# Substitutions in a minibinder against a bacterial methyltransferase type 11 domain-containing protein

The target was a bacterial methyltransferase type 11 domain-containing protein.

Target sequence: MKRHFFQPQEVADYERKRYRRWDQRLVHQREIRIIGKFSRLVKTACPLVLDLPCGYGRFSPLLHQLGLAVVSADLSLAMVQRALSRGHGSPQSAGVVADALQGLPFRDNSFGLVLVMRFFHQLHHPQERKIVLSEIARVTTGDIILSFYRLNYLHLFQRKIRKWLKKTPTKIKMISWRELESELAGAGLKVRRRKNIFPFLHSQVIVWLQTSKAKTKS

Starting minibinder: MLDVVAASVELVEADDDDPGPDDPVVLDIILPFPRRGRQFPAVFRMEVPFAEAERLMAEPEGAEEVEVLGRRYPTAPDSEAARIAREALERFLD

Folding the sequences together gives this model.
């Protein structure tokens, strides 16, 4: 059996794939730093954090390292189980299968922090985002860390080029800052801090949100 | 929404070698978590000695199966595993 030598197109595809993994590692490390920074600023007596959606639990180690008890929620039971396995040094942990659009199975004010990473961009309709914001505002004692993808001129230009070249469009919903602030205000949420992943090079923004019901710092 | 009406116990972290009775293993207990008039599949994970996991995984004769998100689980709603998991989930969420 002869070994296949990569053709020029196959080499280009291979290099793109390798670059994406490196790029994803950099983004993840940046997310870790920002979430860690914001989490340390949260002042709450409740040590319980909701990771929604938890996915593979890529933030579980960070949250555990910060001394937080993690509840993992996702649509996939397999994802919840995998996320629970990421709780190093914790002899007990819990997760729930839930769809935030169908309502969360938690009481009001159950979590000192709600983490919502890389979920908001999947909610293409403002009504879906309103439902999710209402639910996460209900279950937190006051604090939320959330990511979204900001609409900017560089990404608009890149999308126009992809369309002109007939490439597959992205499935990431991007929203403007004004649109986000309007939706947050409708849910009784205010932005305390925000950070871009990489200014000008990446559209993801992480925000620390606080409800009007929070009894936080002066 | 799926109806999950019973506890299901799954050994999640088992060695290829047969573990001894005192060796720690990881056990997932899957049961309905009632809230707001609905039931949600919930998982309580704990580390226990293997002998304890075997005891908790024992199902009643004639246990029915339910499907939760494409996987089938035996139902044991009155089991000790179900009781332990319910009590723990209530503590986690208070």
């Amino acid at each position: 059996m002869k070994r296949h030598f990569f053709q020029p197109q196959e080499v280009a595809d291979y290099e793109r794939k390798r670059y994406r993994r490196w790029d994803q590692r950099l983004v993840h490390q940046r997310e870790i730093r920002i979430i860690g920074k914001f989490s340390r600023l949260v002042k709450t007596a409740c040590p319980l954090v909701l990771d929604l959606p938890c996915g593979y639990g890529r933030f579980s180690p960070l949250l555990h390292q910060l001394g937080l008890a993690v509840v993992s929620a996702d649509l996939s039971l397999a994802m919840v189980q995998r996320a629970l396995s990421r709780g190093h040094g914790s002899p007990q942990s819990a997760g729930v299968v839930a769809d935030a659009l169908q309502g969360l199975p938690f009481r009001d004010n159950s979590f000192g922090l709600v983490l919502v990473m890389r979920f908001f961009h999947q909610l293409h309709h403002p009504q879906e985002r309103k439902i999710v914001l209402s639910e996460i505002a209900r279950v937190t004692t006051g604090d939320i860390i959330l990511s979204f993808y900001r609409l900017n001129y560089l990404h608009l230009f890149q999308r126009k080029i992809r369309k002109w070249l007939k490439k597959t469009p992205t499935k990431i919903k991007m929203i403007s800052w004004r649109e986000l602030e309007s939706e947050l205000a409708g849910a009784g949420l205010k932005v305390r801090r925000r950070k871009n992943i990489f200014p000008f090079l990446h559209s993801q923004v992480i925000v620390w949100l606080q409800t009007s019901k929070a009894k936080t710092k002066s | 929404m799926l109806d999950v009406v019973a506890a299901s116990v799954e050994l999640v972290e088992a060695d290829d070698d047969d573990p001894g009775p005192d060796d720690p293993v990881v056990l997932d207990i899957i049961l309905p978590f009632p809230r707001r008039g609905r039931q949600f599949p919930a998982v309580f994970r704990m580390e226990v000695p293997f002998a304890e996991a075997e005891r908790l995984m024992a199902e009643p004769e004639g246990a029915e199966e339910v499907e939760v998100l494409g996987r089938r689980y035996p139902t044991a709603p009155d089991s000790e595993a179900a009781r332990i998991a319910r009590e723990a989930l209530e503590r986690f969420l208070d």

All structures and binding effects described here were inferred by computation, not observed in experiments.

## p.Phe44Lys/p.Arg71His

The p.Phe44Lys/p.Arg71His mutant had far lower predicted affinity than the starting design, which remained the reference. Phe44, on the binder's third strand, had rested against target Gln92, whereas lysine only grazed target Ser93. The binder shifted, and its C-terminal loop lost contacts with target Ala94, Phe106 and Arg107. Position 71 had no lasting target contact with either residue, making the exchange of a nonpolar ring for a charged chain the likelier cause.

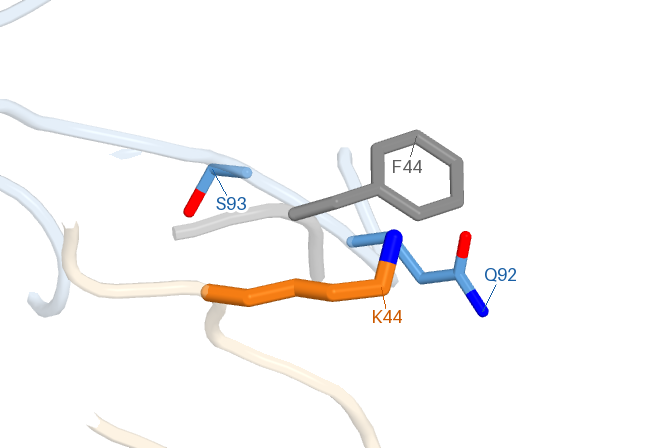
Binder p.Phe44Lys near target Gln92 and Ser93, with the old side chain gray, the new one orange and target residues blue. Throughout, dashed lines are the polar contacts of just the one model drawn; only those that persist from model to model count as bonds in the text.

## p.Phe33Leu/p.Leu89Ile

Against the target, p.Phe33Leu/p.Leu89Ile was predicted to perform on par with the reference and was not kept. In the binder's second strand and second helix, Phe33 and Leu89 had only brushed target Pro105 and Ala94, respectively. Their replacements lost those marginal contacts, apparently at little cost.

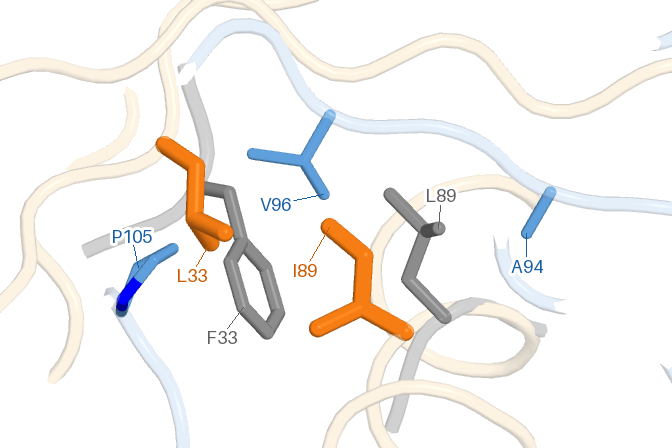
Binder p.Phe33Leu/p.Leu89Ile with target Ala94, Val96 and Pro105.

## p.Pro41Arg/p.Met46Ile

Modelled binding after p.Pro41Arg/p.Met46Ile was better, and this mutant became the reference. Both positions lie on the binder's third strand. Arg41 kept proline's packing and backbone hydrogen bonding with target Val97, while Ile46 gave up methionine's faint contact with target Pro91 and Gln92. The pose shifted, moving binder Phe44 from target Gln92 to Ala94 and separating binder Arg35 from the like-charged target Arg107. Removing a proline may have eased strand pairing, though neither substitution was tested alone.

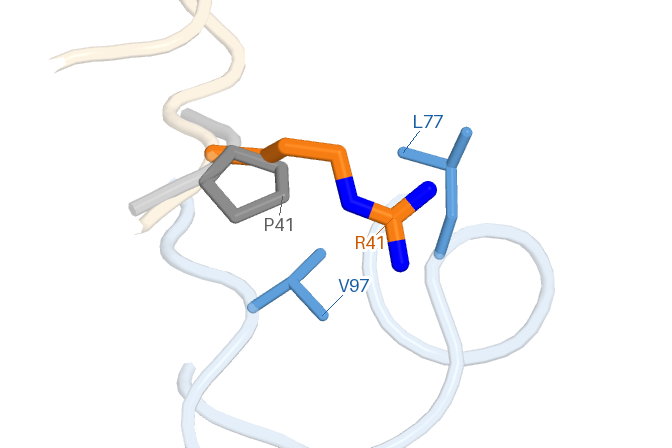
Binder p.Pro41Arg with target Leu77 and Val97.

## p.Val43Leu/p.Asp94Asn

The pair p.Val43Leu/p.Asp94Asn appeared detrimental to predicted binding and was dropped. Binder Val43 had hydrogen-bonded to the backbone of target Gly95 and nestled against Val80 and Leu84. Leucine kept all this and added packing with Gln81 and Gly95. At the binder's C-terminus, Asn94 hydrogen-bonded to target Arg107, which aspartate had only skimmed. These gains do not explain the decline, although leucine is bulkier than valine and less suited to a strand.

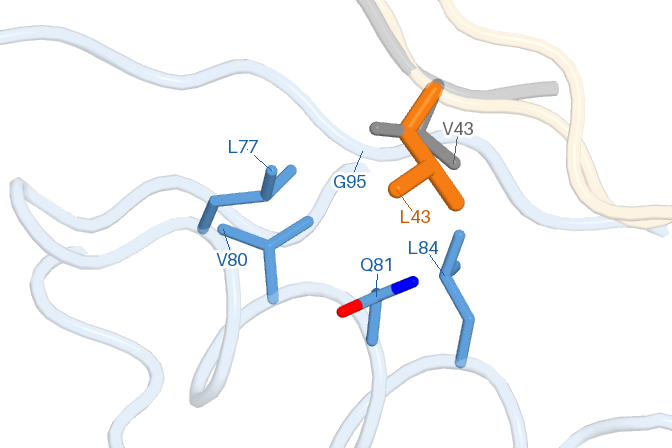
Binder p.Val43Leu with target Val80, Gln81, Leu84 and Gly95.

## p.Arg41Leu/p.Leu93Phe

Carrying p.Arg41Leu/p.Leu93Phe, the binder was expected to bind like the reference, which stayed in place. Leu41 engaged target Val97 just as arginine had, suggesting that a charge was unnecessary there. In the binder's C-terminal loop, Phe93 kept leucine's contact with target Phe106 and also reached Val71 and Val96. This hydrophobic patch accommodated the ring without an evident benefit.

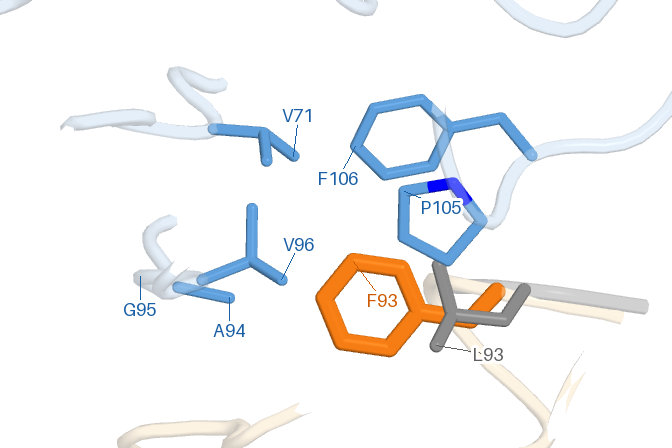
Binder p.Leu93Phe with target Val71, Val96 and Phe106.

## p.Arg36Gly/p.Phe44Tyr

The p.Arg36Gly/p.Phe44Tyr mutant had far lower computed affinity than the reference and was discarded. From a binder loop, Arg36 had formed a salt bridge with target Glu135 and a hydrogen bond to the Leu104 backbone, while lying near the like-charged Arg138. Glycine made none of these contacts. Tyr44 left target Ala94 to lie against and hydrogen-bond with Gln92, and binder Glu10 and Arg45 lost their hydrogen bonds to target Gln81 and Ser85, respectively. A looser loop or the rearrangement around tyrosine could have been responsible.

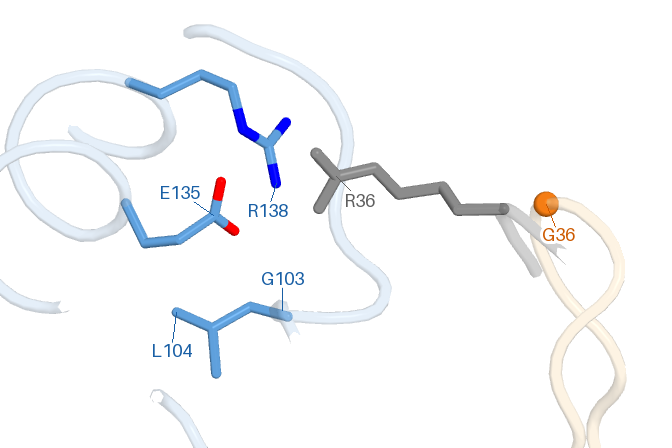
Binder p.Arg36Gly with target Leu104, Glu135 and Arg138.

## p.Arg45Asn/p.Glu47Lys

Against the target, p.Arg45Asn/p.Glu47Lys was predicted to perform worse than the reference and was set aside. Binder Arg45 had reached from the third strand to a target helix, lying along Leu84 and hydrogen-bonding to Ser85 and the Gln81 backbone. Asparagine retained only the Leu84 contact, presumably being too short for the rest. Neither residue at binder position 47 engaged the target consistently, pointing toward position 45.

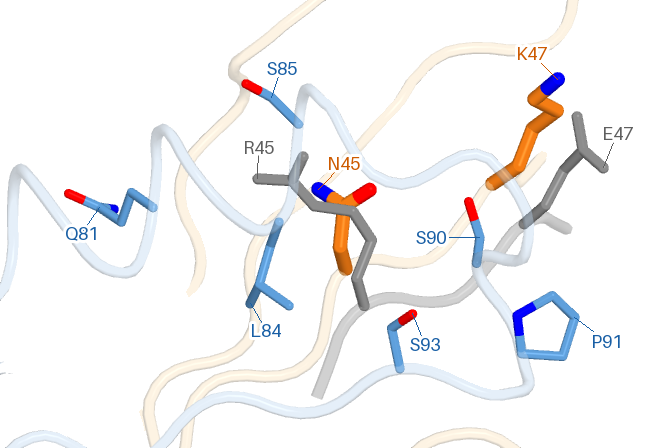
Binder p.Arg45Asn/p.Glu47Lys with target Gln81, Leu84, Ser85 and Pro91.

## p.Arg36Ser/p.Ile46Met

Modelled binding after p.Arg36Ser/p.Ile46Met was on par with that of the reference, which was retained. Like glycine, serine lost all the contacts of binder Arg36, but neighboring Arg35 now hydrogen-bonded to the backbone of target Pro105. The restored Met46 just brushed target Pro91. The salt bridge to target Glu135 thus seemed dispensable, perhaps because repulsion from Arg138 had offset it, and its loss alone was unlikely to explain the p.Arg36Gly/p.Phe44Tyr result.

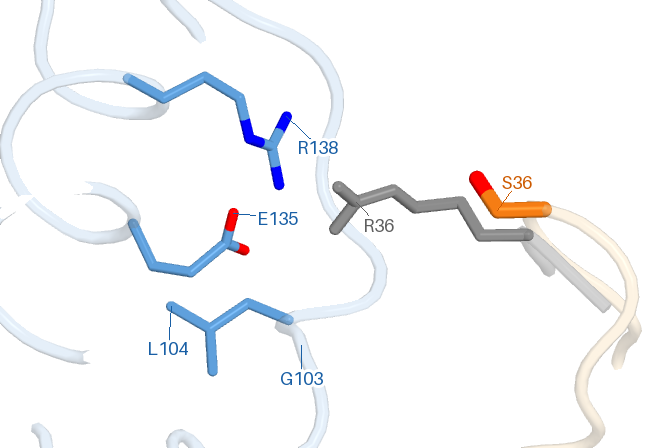
Binder p.Arg36Ser with target Leu104, Glu135 and Arg138.

## p.Pro32Ala/p.Asp94Ala

The pair p.Pro32Ala/p.Asp94Ala appeared beneficial to predicted binding, and this mutant became the reference. Position 32, on the binder's second strand, made no lasting target contact before or after, and alanine at 94 grazed target Arg107 as aspartate had. The differences lay elsewhere. Binder Phe92 moved from target Leu48 and Ala94 to Phe106 and gained backbone hydrogen bonding with Arg107, while binder Phe44 returned to target Gln92. A better-seated C-terminal loop may account for the gain, but either substitution could have caused it.

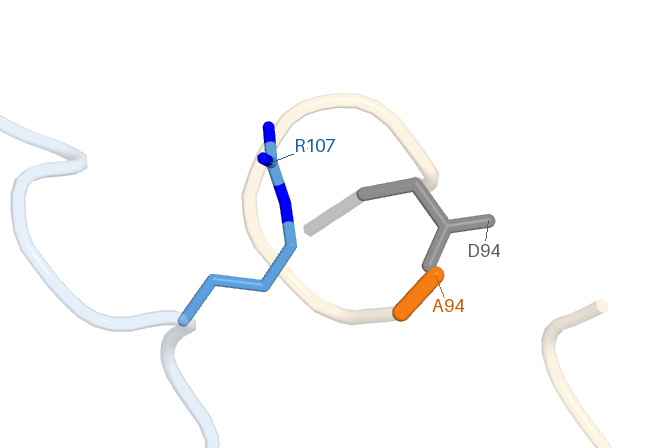
Binder p.Asp94Ala beside target Arg107.

## p.Glu10Ala/p.Ala42Tyr

Carrying p.Glu10Ala/p.Ala42Tyr, the binder was expected to bind far worse than the reference, so neither substitution was kept. Ala10, on the binder's first strand, lost glutamate's hydrogen bond to target Gln81. Binder Ala42 had sat lightly over target Gly95 and Val96, whereas tyrosine leaned on Ala94. Binder Phe92 also lost its backbone bonding to target Arg107, and Leu93 left target Pro105. Both the missing polar contact and crowding beside the paired strands were plausible causes.

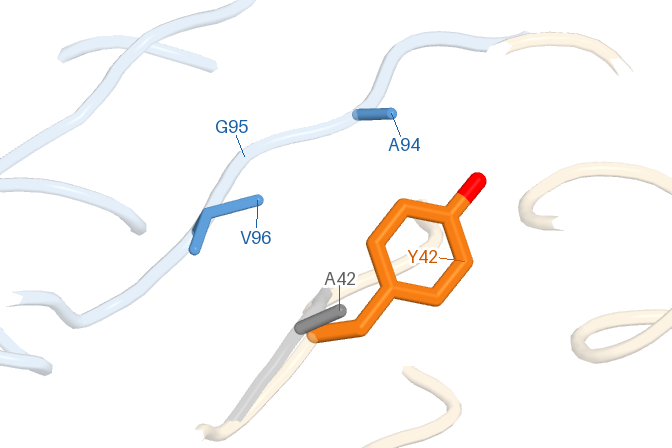
Binder p.Ala42Tyr with target Ala94, Gly95 and Val96.

## p.Val43Arg/p.Glu90Trp

The p.Val43Arg/p.Glu90Trp mutant had far lower predicted affinity and did not replace the reference. It could not be placed reliably on the target, so its contacts were unknown. Binder Val43 had lain against target Leu84, and Glu90, in the second helix, had only skimmed target Arg107. A long, charged side chain probably suited valine's hydrophobic site poorly, though tryptophan may have contributed.

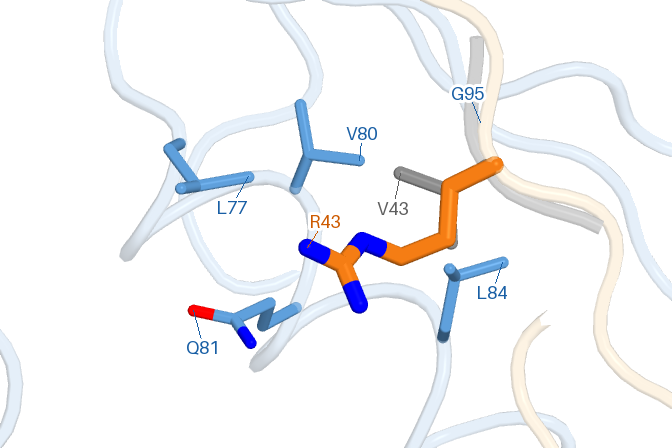
Binder p.Val43Arg with target Val80, Leu84 and Gly95.

## p.Phe40Arg/p.Ala42Arg

Against the target, p.Phe40Arg/p.Ala42Arg was predicted to perform far worse than the reference and was discarded. Again, no dependable pose emerged. On the binder's third strand, Phe40 had covered target Ala98 and Pro105, with Ala42 close to target Gly95 and Val96. Arginines would bring bulk and charge to this largely nonpolar surface, a likely mismatch.

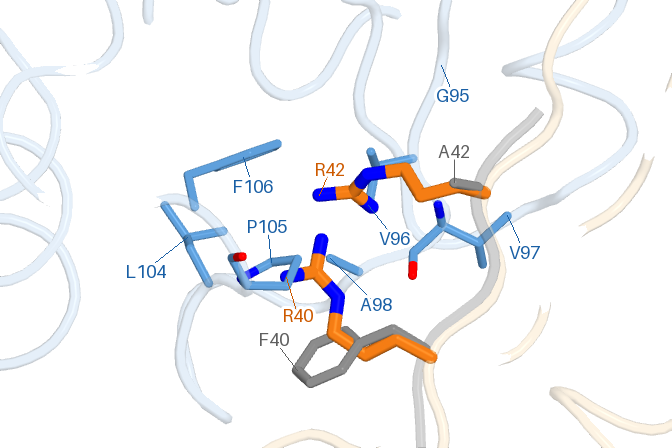
Binder p.Phe40Arg/p.Ala42Arg, laid onto the reference's pose, with target Gly95, Val96, Ala98 and Pro105.

## p.Phe40Ala/p.Ala88Gly

Modelled binding after p.Phe40Ala/p.Ala88Gly was about equal to that of the reference, which stood. Binder Ala40 still touched target Pro105 but no longer reached Ala98, and helical position 88 had no lasting target contact either way. Binder Phe92 slipped back to target Leu48 and Ala94, losing its backbone bonding to Arg107, so that arrangement was evidently not essential. Nor was the ring at 40, suggesting that the arginines in the previous mutant had done more harm than the loss of phenylalanine.

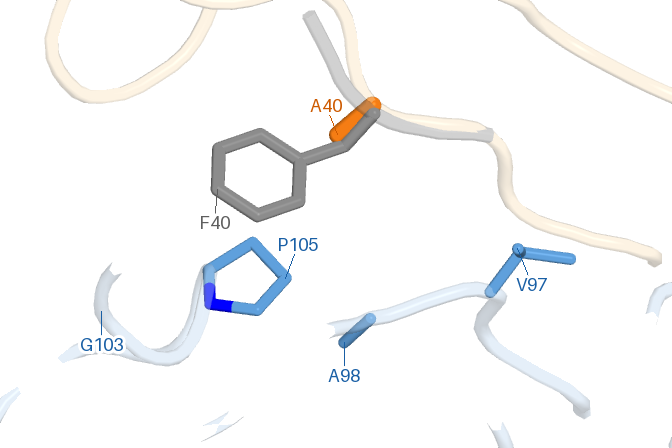
Binder p.Phe40Ala with target Ala98 and Pro105.

## p.Arg45Ile/p.Leu93Val

The pair p.Arg45Ile/p.Leu93Val appeared strongly detrimental to predicted binding and was dropped. Binder Ile45 kept the contact with target Leu84 but lost arginine's hydrogen bonds to Gln81, Ser85 and the Ser93 backbone. In the binder's C-terminal loop, the shorter Val93 held target Phe106 but not Pro105, and Phe92 lost its backbone bonding to target Arg107. As with asparagine, touching Leu84 seemed insufficient at position 45, though valine may have added to the loss.

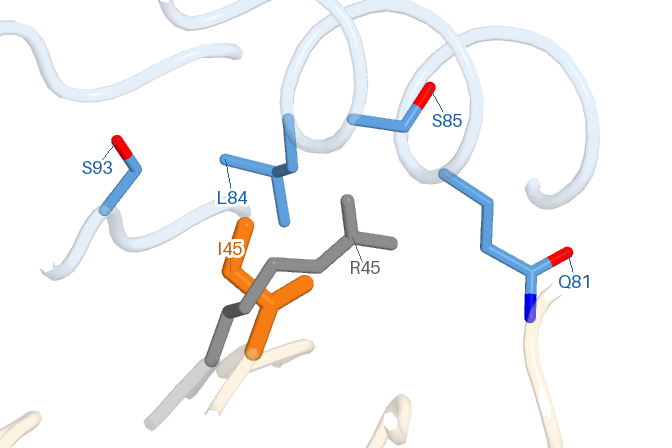
Binder p.Arg45Ile with target Gln81, Leu84, Ser85 and Ser93.

## p.Asp28Gly/p.Val43Phe

Carrying p.Asp28Gly/p.Val43Phe, the binder was expected to bind far worse than the reference, which was retained. Gly28, on the binder's second strand, lost aspartate's hydrogen bond to target Gln81. Phe43 extended valine's packing from target Leu84 to Leu77, Val80, Gly95 and Val97, yet binder Glu10 lost its hydrogen bond to target Gln81, and Arg45 lost those to Gln81 and Ser85. The ring may have wedged the target helix away from these partners, or glycine may have loosened the binder's sheet.

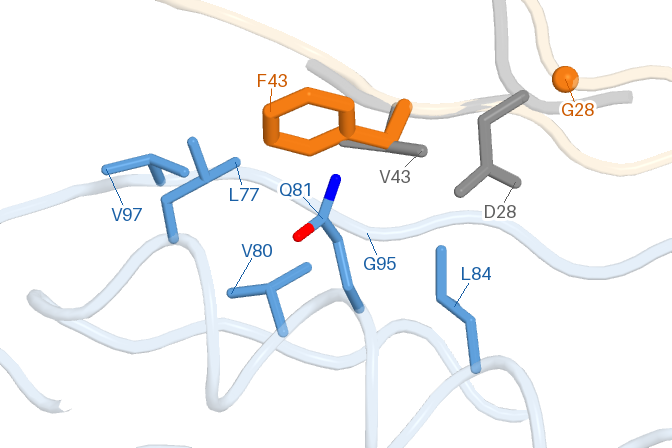
Binder p.Asp28Gly/p.Val43Phe with target Leu77, Val80, Gln81, Leu84 and Val97.

## What the target wants from a binder

The best design carried p.Pro32Ala/p.Pro41Arg/p.Met46Ile/p.Asp94Ala. It had a confidently modelled interface and was predicted to bind better than the starting design.

Final sequence: MLDVVAASVELVEADDDDPGPDDPVVLDIILAFPRRGRQFRAVFRIEVPFAEAERLMAEPEGAEEVEVLGRRYPTAPDSEAARIAREALERFLA

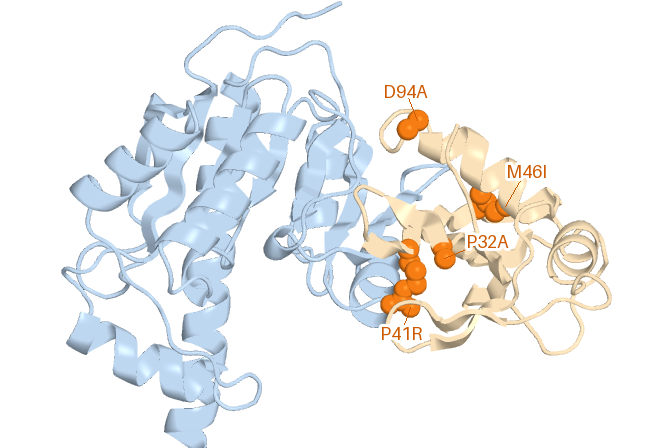
The whole final complex, with the target pale blue, the binder pale orange and side chains that differ from the start as orange spheres.

The predictions favor a binder strand that pairs through the backbones of positions 41, 43 and 45 with target Val97, Gly95 and Ser93. Along this binder strand, they favor small residues at 42 and 43 (alanine and valine), phenylalanine at 44, and arginine at 45, long enough to cross target Leu84 and hydrogen-bond to the helix. Binder Glu10 and Asp28 supply further polar partners for target Gln81, and a hydrophobic C-terminal loop, with Phe92 and leucine or phenylalanine at 93, covers the patch around target Phe106.

The models allow more freedom at binder positions 41 (arginine or leucine), 40 (phenylalanine or alanine) and 36 (arginine or serine). They argue against bulk or charge at 42 and 43, lysine or tyrosine at 44, shorter residues at 45, and giving up the hydrogen bonds to target Gln81. Because substitutions came in pairs, each of these preferences is an inference, and extra contacts alone did not reliably improve predicted binding.